Researcher: The target is a bacterial DUF4258 domain-containing protein, or possibly one domain of it: MGSPEYVLTQHAREVLEKRGIPLEWIERALAFPETVEKDRVDPSLEHRLVRIPERGKVLRVVVNPKPHPMRVVTVFLDQRVVL

The starting binder is a nanobody: QVQLVESGGGLVQAGGSLRLSCAASGYISSIFGMGWYRQAPGKERELVAGILLSVGRTYYADSVKGRFTISRDNAKNTVYLQMNSLKPEDTAVYYCAAFRLRSPADAYWGQGTQVTVSS

Backbone model:
Amino acid sequence: MGSPEYVLTQHAREVLEKRGIPLEWIERALAFPETVEKDRVDPSLEHRLVRIPERGKVLRVVVNPKPHPMRVVTVFLDQRVVL
Amino acid sequence: QVQLVESGGGLVQAGGSLRLSCAASGYISSIFGMGWYRQAPGKERELVAGILLSVGRTYYADSVKGRFTISRDNAKNTVYLQMNSLKPEDTAVYYCAAFRLRSPADAYWGQGTQVTVSS
Repeated sequence: MGSPEYVLTQHAREVLEKRGIPLEWIERALAFPETVEKDRVDPSLEHRLVRIPERGKVLRVVVNPKPHPMRVVTVFLDQRVVL
Repeated sequence: QVQLVESGGGLVQAGGSLRLSCAASGYISSIFGMGWYRQAPGKERELVAGILLSVGRTYYADSVKGRFTISRDNAKNTVYLQMNSLKPEDTAVYYCAAFRLRSPADAYWGQGTQVTVSS
């Protein structure tokens, strides 16, 4: 009871702060991803992608969905992806 | 395990309003977000509006901002889409969807309700 469903790693928190990525964009990608991809190297990771019209870019959120709580491992705005 | 039933669709003149409802039942404690999607003939299904159930945060497609409002009632088992200032391009089948955090690709979908906006 009261346990979060997801947490950000320290690295992910630092990226949000450094890049000015609001948590609301992360939550959009977690709830309503436009695309979900498996990570090419680590089968425990998946990527959830959502358009961010405010920046004209795609947000890529990398998660490990297996632990409880789920871990948001890193995030970045990906300029080379078109959805 | 989760069932979604949409209602409220129909035929309406441009400039008019409709309110869609989505009643959720079953194992609803597992649901992280709910949303309304629409699909017009020959087009891909697109997110229209979404809501995160725990915090109430809402999201809207640019094409509907200021005209559509997603909300949930006090029972928290029903979400609504209030559609105002309807345009012919809003014509589509509207679907309610419910998403679990760990497996968003395995969303639950309603059967769809037709919205037709005549000029």

How does it sit?

Modeller: All the structures and effects on binding here are computed predictions, not measurements. Numbering runs sequentially along each chain, with no antibody scheme.

The binder's CDR2 lies along a target helix, where its Arg57 forms salt bridges with Glu24 and Glu27, and its Tyr59 hydrogen-bonds to the backbone of Glu24. Both chains have a Phe32. The target's is surrounded by binder residues Leu47, Leu52, Tyr59 and Phe99, while the binder's, in CDR1, rests on target Glu5, Tyr6, Leu30 and Ala31. In CDR3, Leu101 shares part of that patch, Arg102 reaches the target loop from Pro65 to His68, and Pro104 lies against target Pro33 and Arg48.

Researcher: Each mutant is compared with the reference, the best design so far. Does one carrying F32L and Y59F bind more or less avidly than the start?

Modeller: Far less avidly, by prediction, so neither mutation is kept. No reliable pose emerges, leaving the new contacts unknown. Leucine removes the CDR1 ring that covered target Tyr6 and its neighbours, and phenylalanine in CDR2 lacks the hydroxyl that bonded to target Glu24. Either loss could matter, and the pairing cannot separate them.

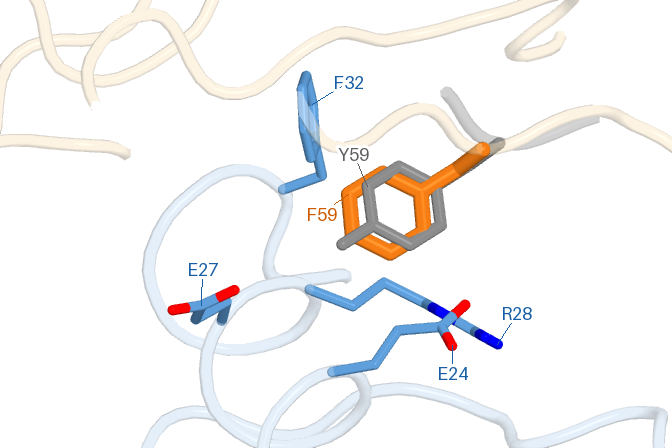
Y59F near target Glu24, Glu27, Arg28 and Phe32, with the old side chain gray, the new one orange and target residues blue. These views use one predicted model apiece and draw its polar contacts as dashes; only those that persist from model to model count as bonds in the text.

Researcher: How would binding shift with A105L in CDR3?

Modeller: It is predicted to stay about the same, and the reference stands. The alanine has no lasting contact. Leucine reaches Val36 on a target strand, and binder Arg102 picks up target Met70, but the added nonpolar contact seems to bring little.

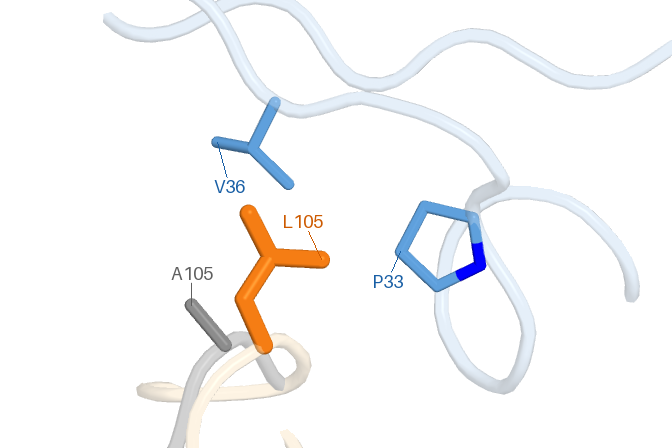
A105L beside target Pro33 and Val36.

Researcher: Does R57H in CDR2 weaken binding?

Modeller: Yes, it is predicted to, so arginine stays. Histidine still lies against target Glu24, but the salt bridges to Glu24 and Glu27 are gone. Being shorter and mostly uncharged, it is probably a poorer partner for this acidic side of the helix.

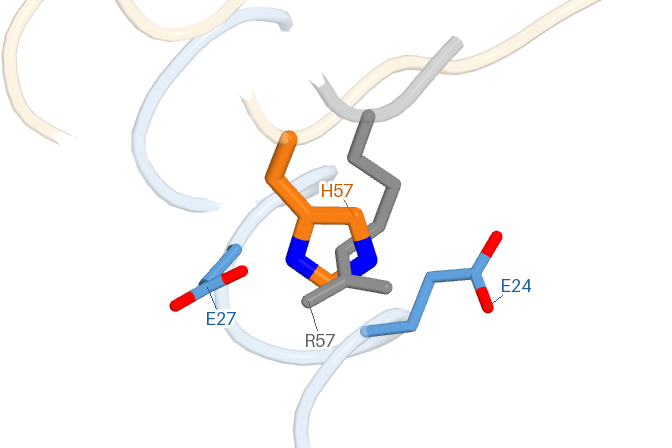
R57H with target Glu24 and Glu27.

Researcher: What's the verdict on V55S together with F99K?

Modeller: Favourable: predicted binding improves, and this mutant becomes the reference. In CDR2, Val55 had no regular partner, while serine just grazes target Glu27. In CDR3, Lys99 lies against target Phe32, as the phenylalanine did. Meanwhile binder Phe32 loses target Leu30, and binder Leu52 loses target Phe32. These contacts don't explain the gain. More polar side chains may suit an acidic surface, but neither mutation can be credited alone.

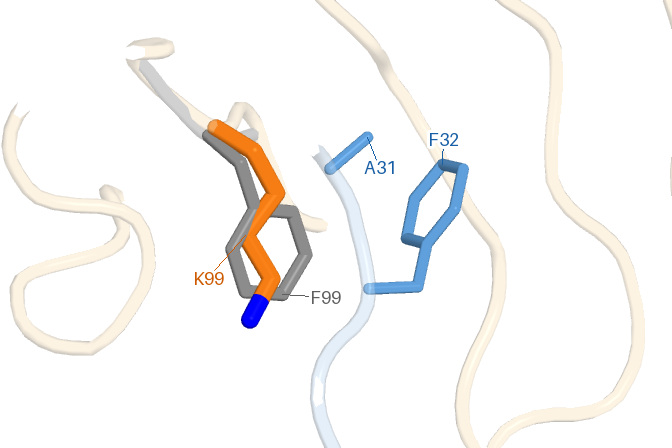
F99K beside target Ala31 and Phe32.

Researcher: Rate R102T as a change to CDR3.

Modeller: Harmful in the prediction, and it is not kept. Arginine hydrogen-bonds to the backbone of target Pro65, Lys66 and Pro67, and both bonds to and rests against His68. Threonine retains only the bond from its own backbone to target Arg48. Losing that reach to the loop plausibly accounts for the drop, at least in this reference.

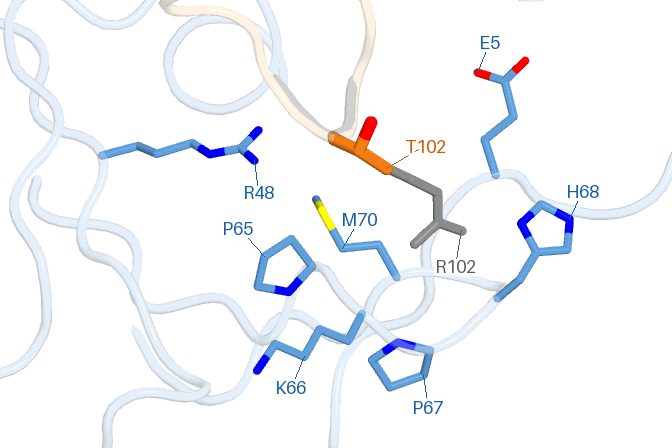
R102T with target Glu5, Arg48, Met70 and the Pro65 to His68 loop.

Researcher: Which better describes P104W, also in CDR3: a stronger binder than the reference, or a weaker one?

Modeller: A much weaker one, as modelled, so proline stays. Proline fits against target Pro33 and Arg48, whereas tryptophan lies on Val36 instead. Hydrogen bonds from binder Tyr59 to target Glu24 and from binder Arg102 to target Arg48 also vanish. The bulky ring, or the loss of proline's rigidity, probably disturbs the fit well beyond this position.

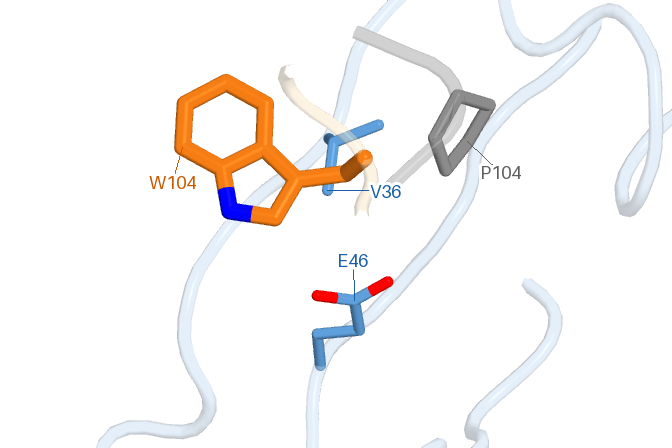
P104W near target Val36 and Glu46, with the old binder laid onto the new pose.

Researcher: Does G33S in CDR1 make the binder hold the target more or less avidly?

Modeller: More avidly, the prediction says, and it joins the reference. Glycine only brushed target Phe32. Serine settles against that ring and hydrogen-bonds to the backbone of target Ala31, although binder Lys99 loses its contact with the ring. A small hydroxyl side chain seems to fill spare room while finding a polar partner at the end of the helix.

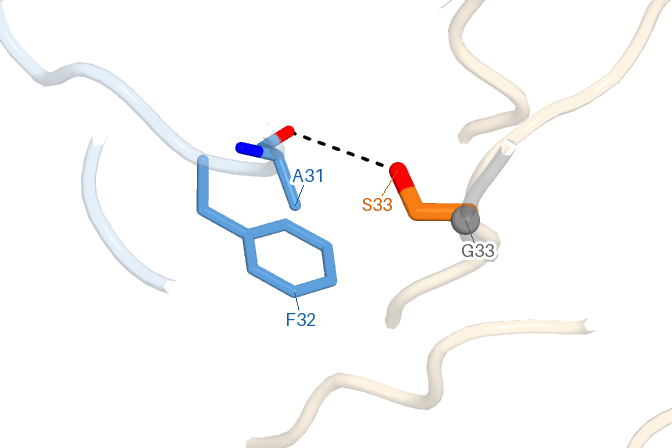
G33S beside target Ala31 and Phe32.

Researcher: How would binding shift with R57T?

Modeller: It would likely weaken, so the reference is unchanged. Here arginine lies on target Glu24 and forms a salt bridge with Glu27, while threonine keeps no stable contact. As with histidine, the loss of a long, positively charged side chain is the probable cause.

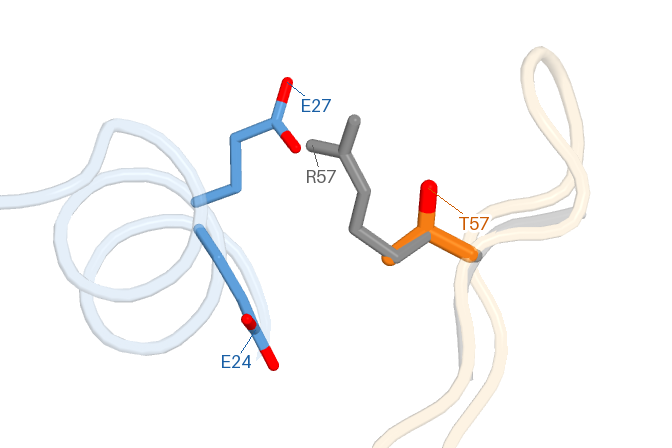
R57T with target Glu24 and Glu27.

Researcher: Do S55T and A105K together weaken binding?

Modeller: No, predicted binding looks about the same, and neither is carried forward. In this comparison, neither serine nor threonine at binder position 55 has a consistent contact. Lys105 reaches target Val36, as leucine did, again without evident benefit, though opposing effects within the pair can't be excluded.

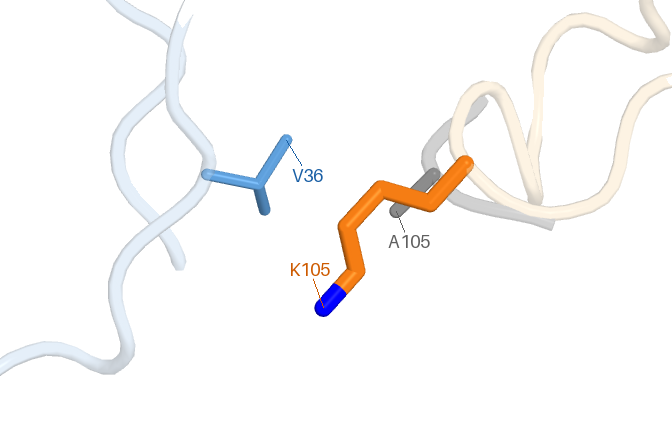
A105K beside target Val36.

Researcher: What's the verdict on G50R in CDR2?

Modeller: Strongly unfavourable: predicted binding is far weaker, and glycine stays. It sits just within touch of target Phe32, and with arginine there is no dependable pose to inspect. My inference is that the target's ring needs the space glycine leaves, and a long charged side chain crowds it out.

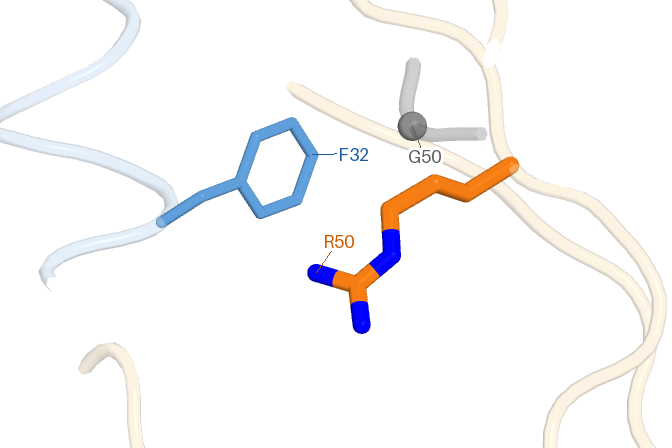
G50R beside target Phe32.

Researcher: Rate S30I in CDR1.

Modeller: Most likely neutral for predicted binding, and it is not adopted. Neither serine nor isoleucine makes lasting contact with the target, so the extra hydrophobic surface apparently has nothing to bury itself against.

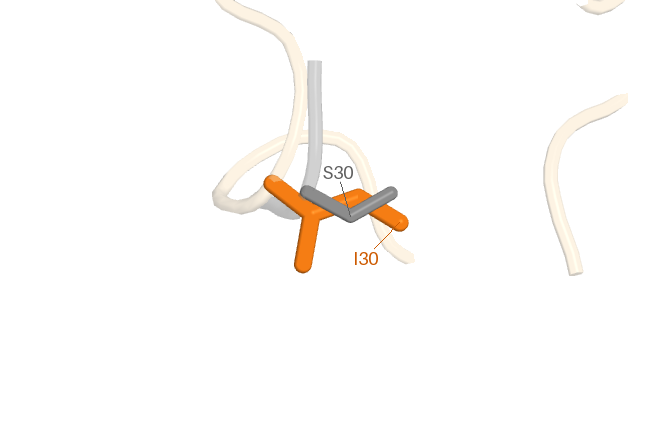
S30I, with no target residue close enough to be drawn.

Researcher: Is the R57W mutant a stronger binder than the reference, or a weaker one?

Modeller: A weaker one, by prediction, so arginine remains. Tryptophan spreads over target Glu24, Arg28 and Phe32 but gives up the salt bridge to Glu27, and the pose shifts. Binder Phe32 gains target Glu27, and binder Leu52 gains target Arg28 and Phe32. However, binder Tyr59 loses target Arg28, and the backbones of binder Leu101 and Arg102 lose their bonds to target Arg48. Histidine, threonine and tryptophan all forfeit the charge pairing, and added bulk doesn't appear to replace it.

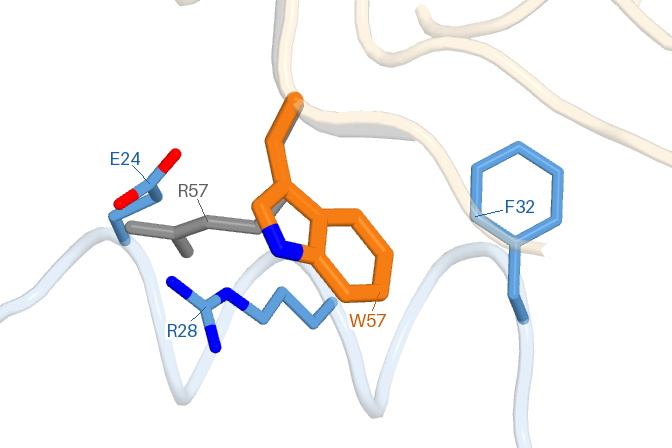
R57W near target Glu24, Arg28 and Phe32, with the old binder laid onto the new pose.

Researcher: With L52V in CDR2, is binding more or less avid?

Modeller: More avid, as computed, making this the new reference. Valine lies against target Glu27 just as leucine did. The difference appears nearby, where binder Ser54 now hydrogen-bonds to target Glu5, and binder Ser55 to target Glu27. The shorter side chain may let the loop settle so that both hydroxyls reach the glutamates. The Ser55 bond uses a side chain introduced earlier, so the benefit may depend on it.

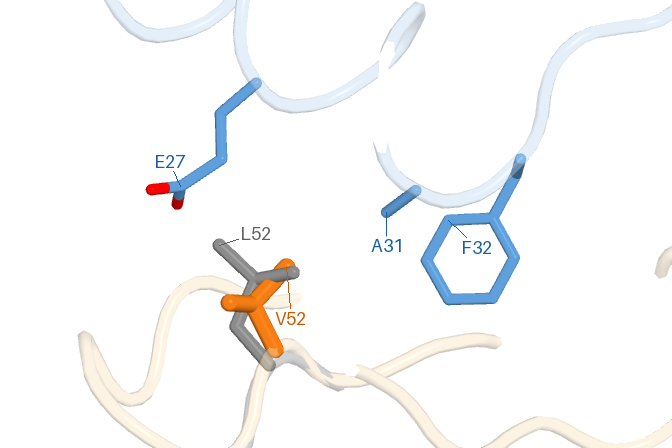
L52V with target Glu27, Ala31 and Phe32.

Researcher: How would binding shift if the binder took on F32Y?

Modeller: It would probably not shift much, and phenylalanine stays. Tyrosine keeps the contacts with target Glu5 and Ala31 and adds a hydrogen bond to Glu27. It loses target Tyr6, though, and binder Ser54 no longer bonds to target Glu5. The gains and losses seem to cancel.

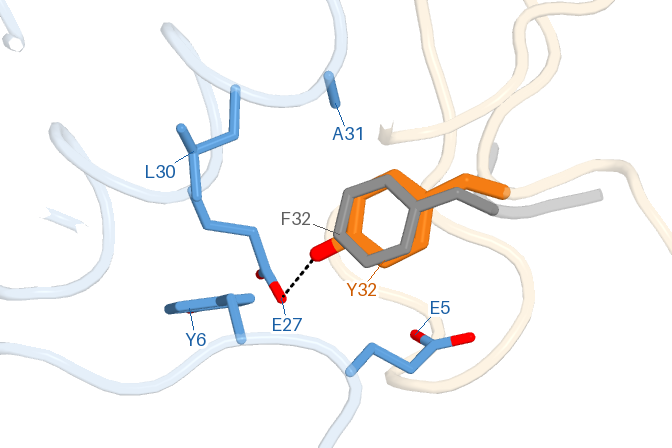
F32Y among target Glu5, Tyr6, Glu27, Leu30 and Ala31.

Researcher: Does A105L weaken binding in the current reference?

Modeller: No, modelled binding looks little affected, and alanine stays. Leucine again reaches target Val36 where alanine had no regular contact, and binder Arg102 gains target Met70. This time binder Ser33 and Ser54 lose their hydrogen bonds to target Ala31 and Glu5, and binder Leu101 loses target Tyr6. Reaching Val36 still brings no net gain.

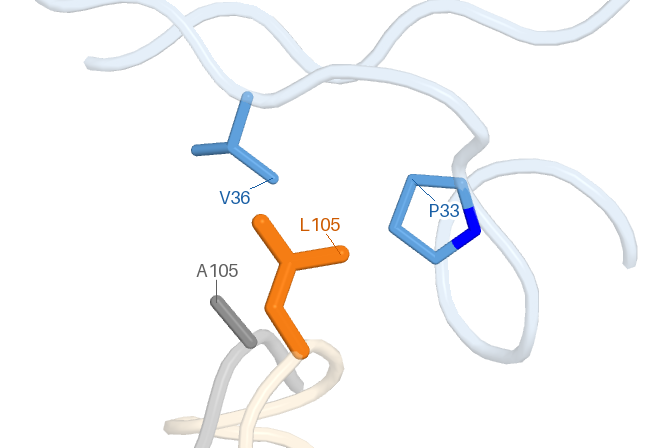
A105L in this reference, beside target Pro33 and Val36.

Researcher: What's the verdict on R102T in this reference?

Modeller: Neutral, with predicted binding about unchanged, so it is not adopted. Arginine still bonds to the target loop from Pro65 to His68, while threonine only skims target Glu46, Arg48 and Pro65. The same mutation was harmful earlier, and these contacts don't explain the difference. Perhaps the hydrogen bonds since gained in CDR1 and CDR2 make the binder less dependent on that loop.

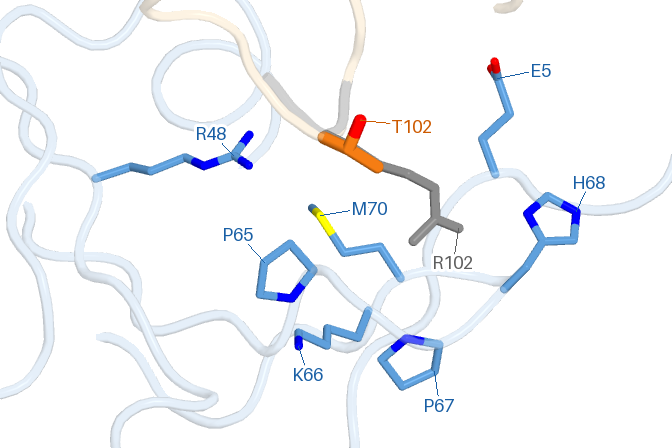
R102T in this reference, with target Glu5, Arg48, Met70 and the Pro65 to His68 loop.

Researcher: Which design comes out best overall?

Modeller: The one carrying G33S, L52V, V55S and F99K. It is predicted to bind far better than the start, with a confidently modelled interface. Its sequence is: QVQLVESGGGLVQAGGSLRLSCAASGYISSIFSMGWYRQAPGKERELVAGIVLSSGRTYYADSVKGRFTISRDNAKNTVYLQMNSLKPEDTAVYYCAAKRLRSPADAYWGQGTQVTVSS

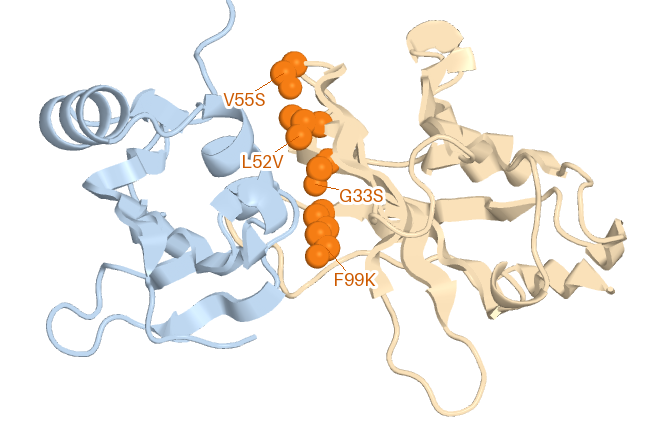
The whole final complex, with the target pale blue, the binder pale orange and the side chains that differ from the start as orange spheres.

Researcher: What does this target want from a binder?

Modeller: Along the target's acidic helix, the predictions favor arginine at binder position 57, paired with Glu27. They also favor a compact valine at 52, with serines at 54 and 55 bonding to target Glu5 and Glu27.

Around the target's Phe32, they favor small residues: glycine at binder position 50 and serine at 33, which bonds to the backbone of target Ala31. Binder Leu47 and Tyr59 also flank that ring. Keeping Tyr59 and an aromatic ring at binder position 32 is the cautious choice, although the evidence for needing them comes from one double mutant.

In CDR3, the predictions favor Pro104 against target Pro33 and Arg48. Leu101 covers target Tyr6, Leu30 and Met70, but is never varied. Arg102 ties down the target's Pro65 to His68 loop, though its value depends on the rest of the binder, and Lys99 has no separately established benefit.

The predictions argue against bulk at binder positions 50 and 104, and against giving up the charge at 57. Larger side chains at 30 or 105 bring no predicted gain.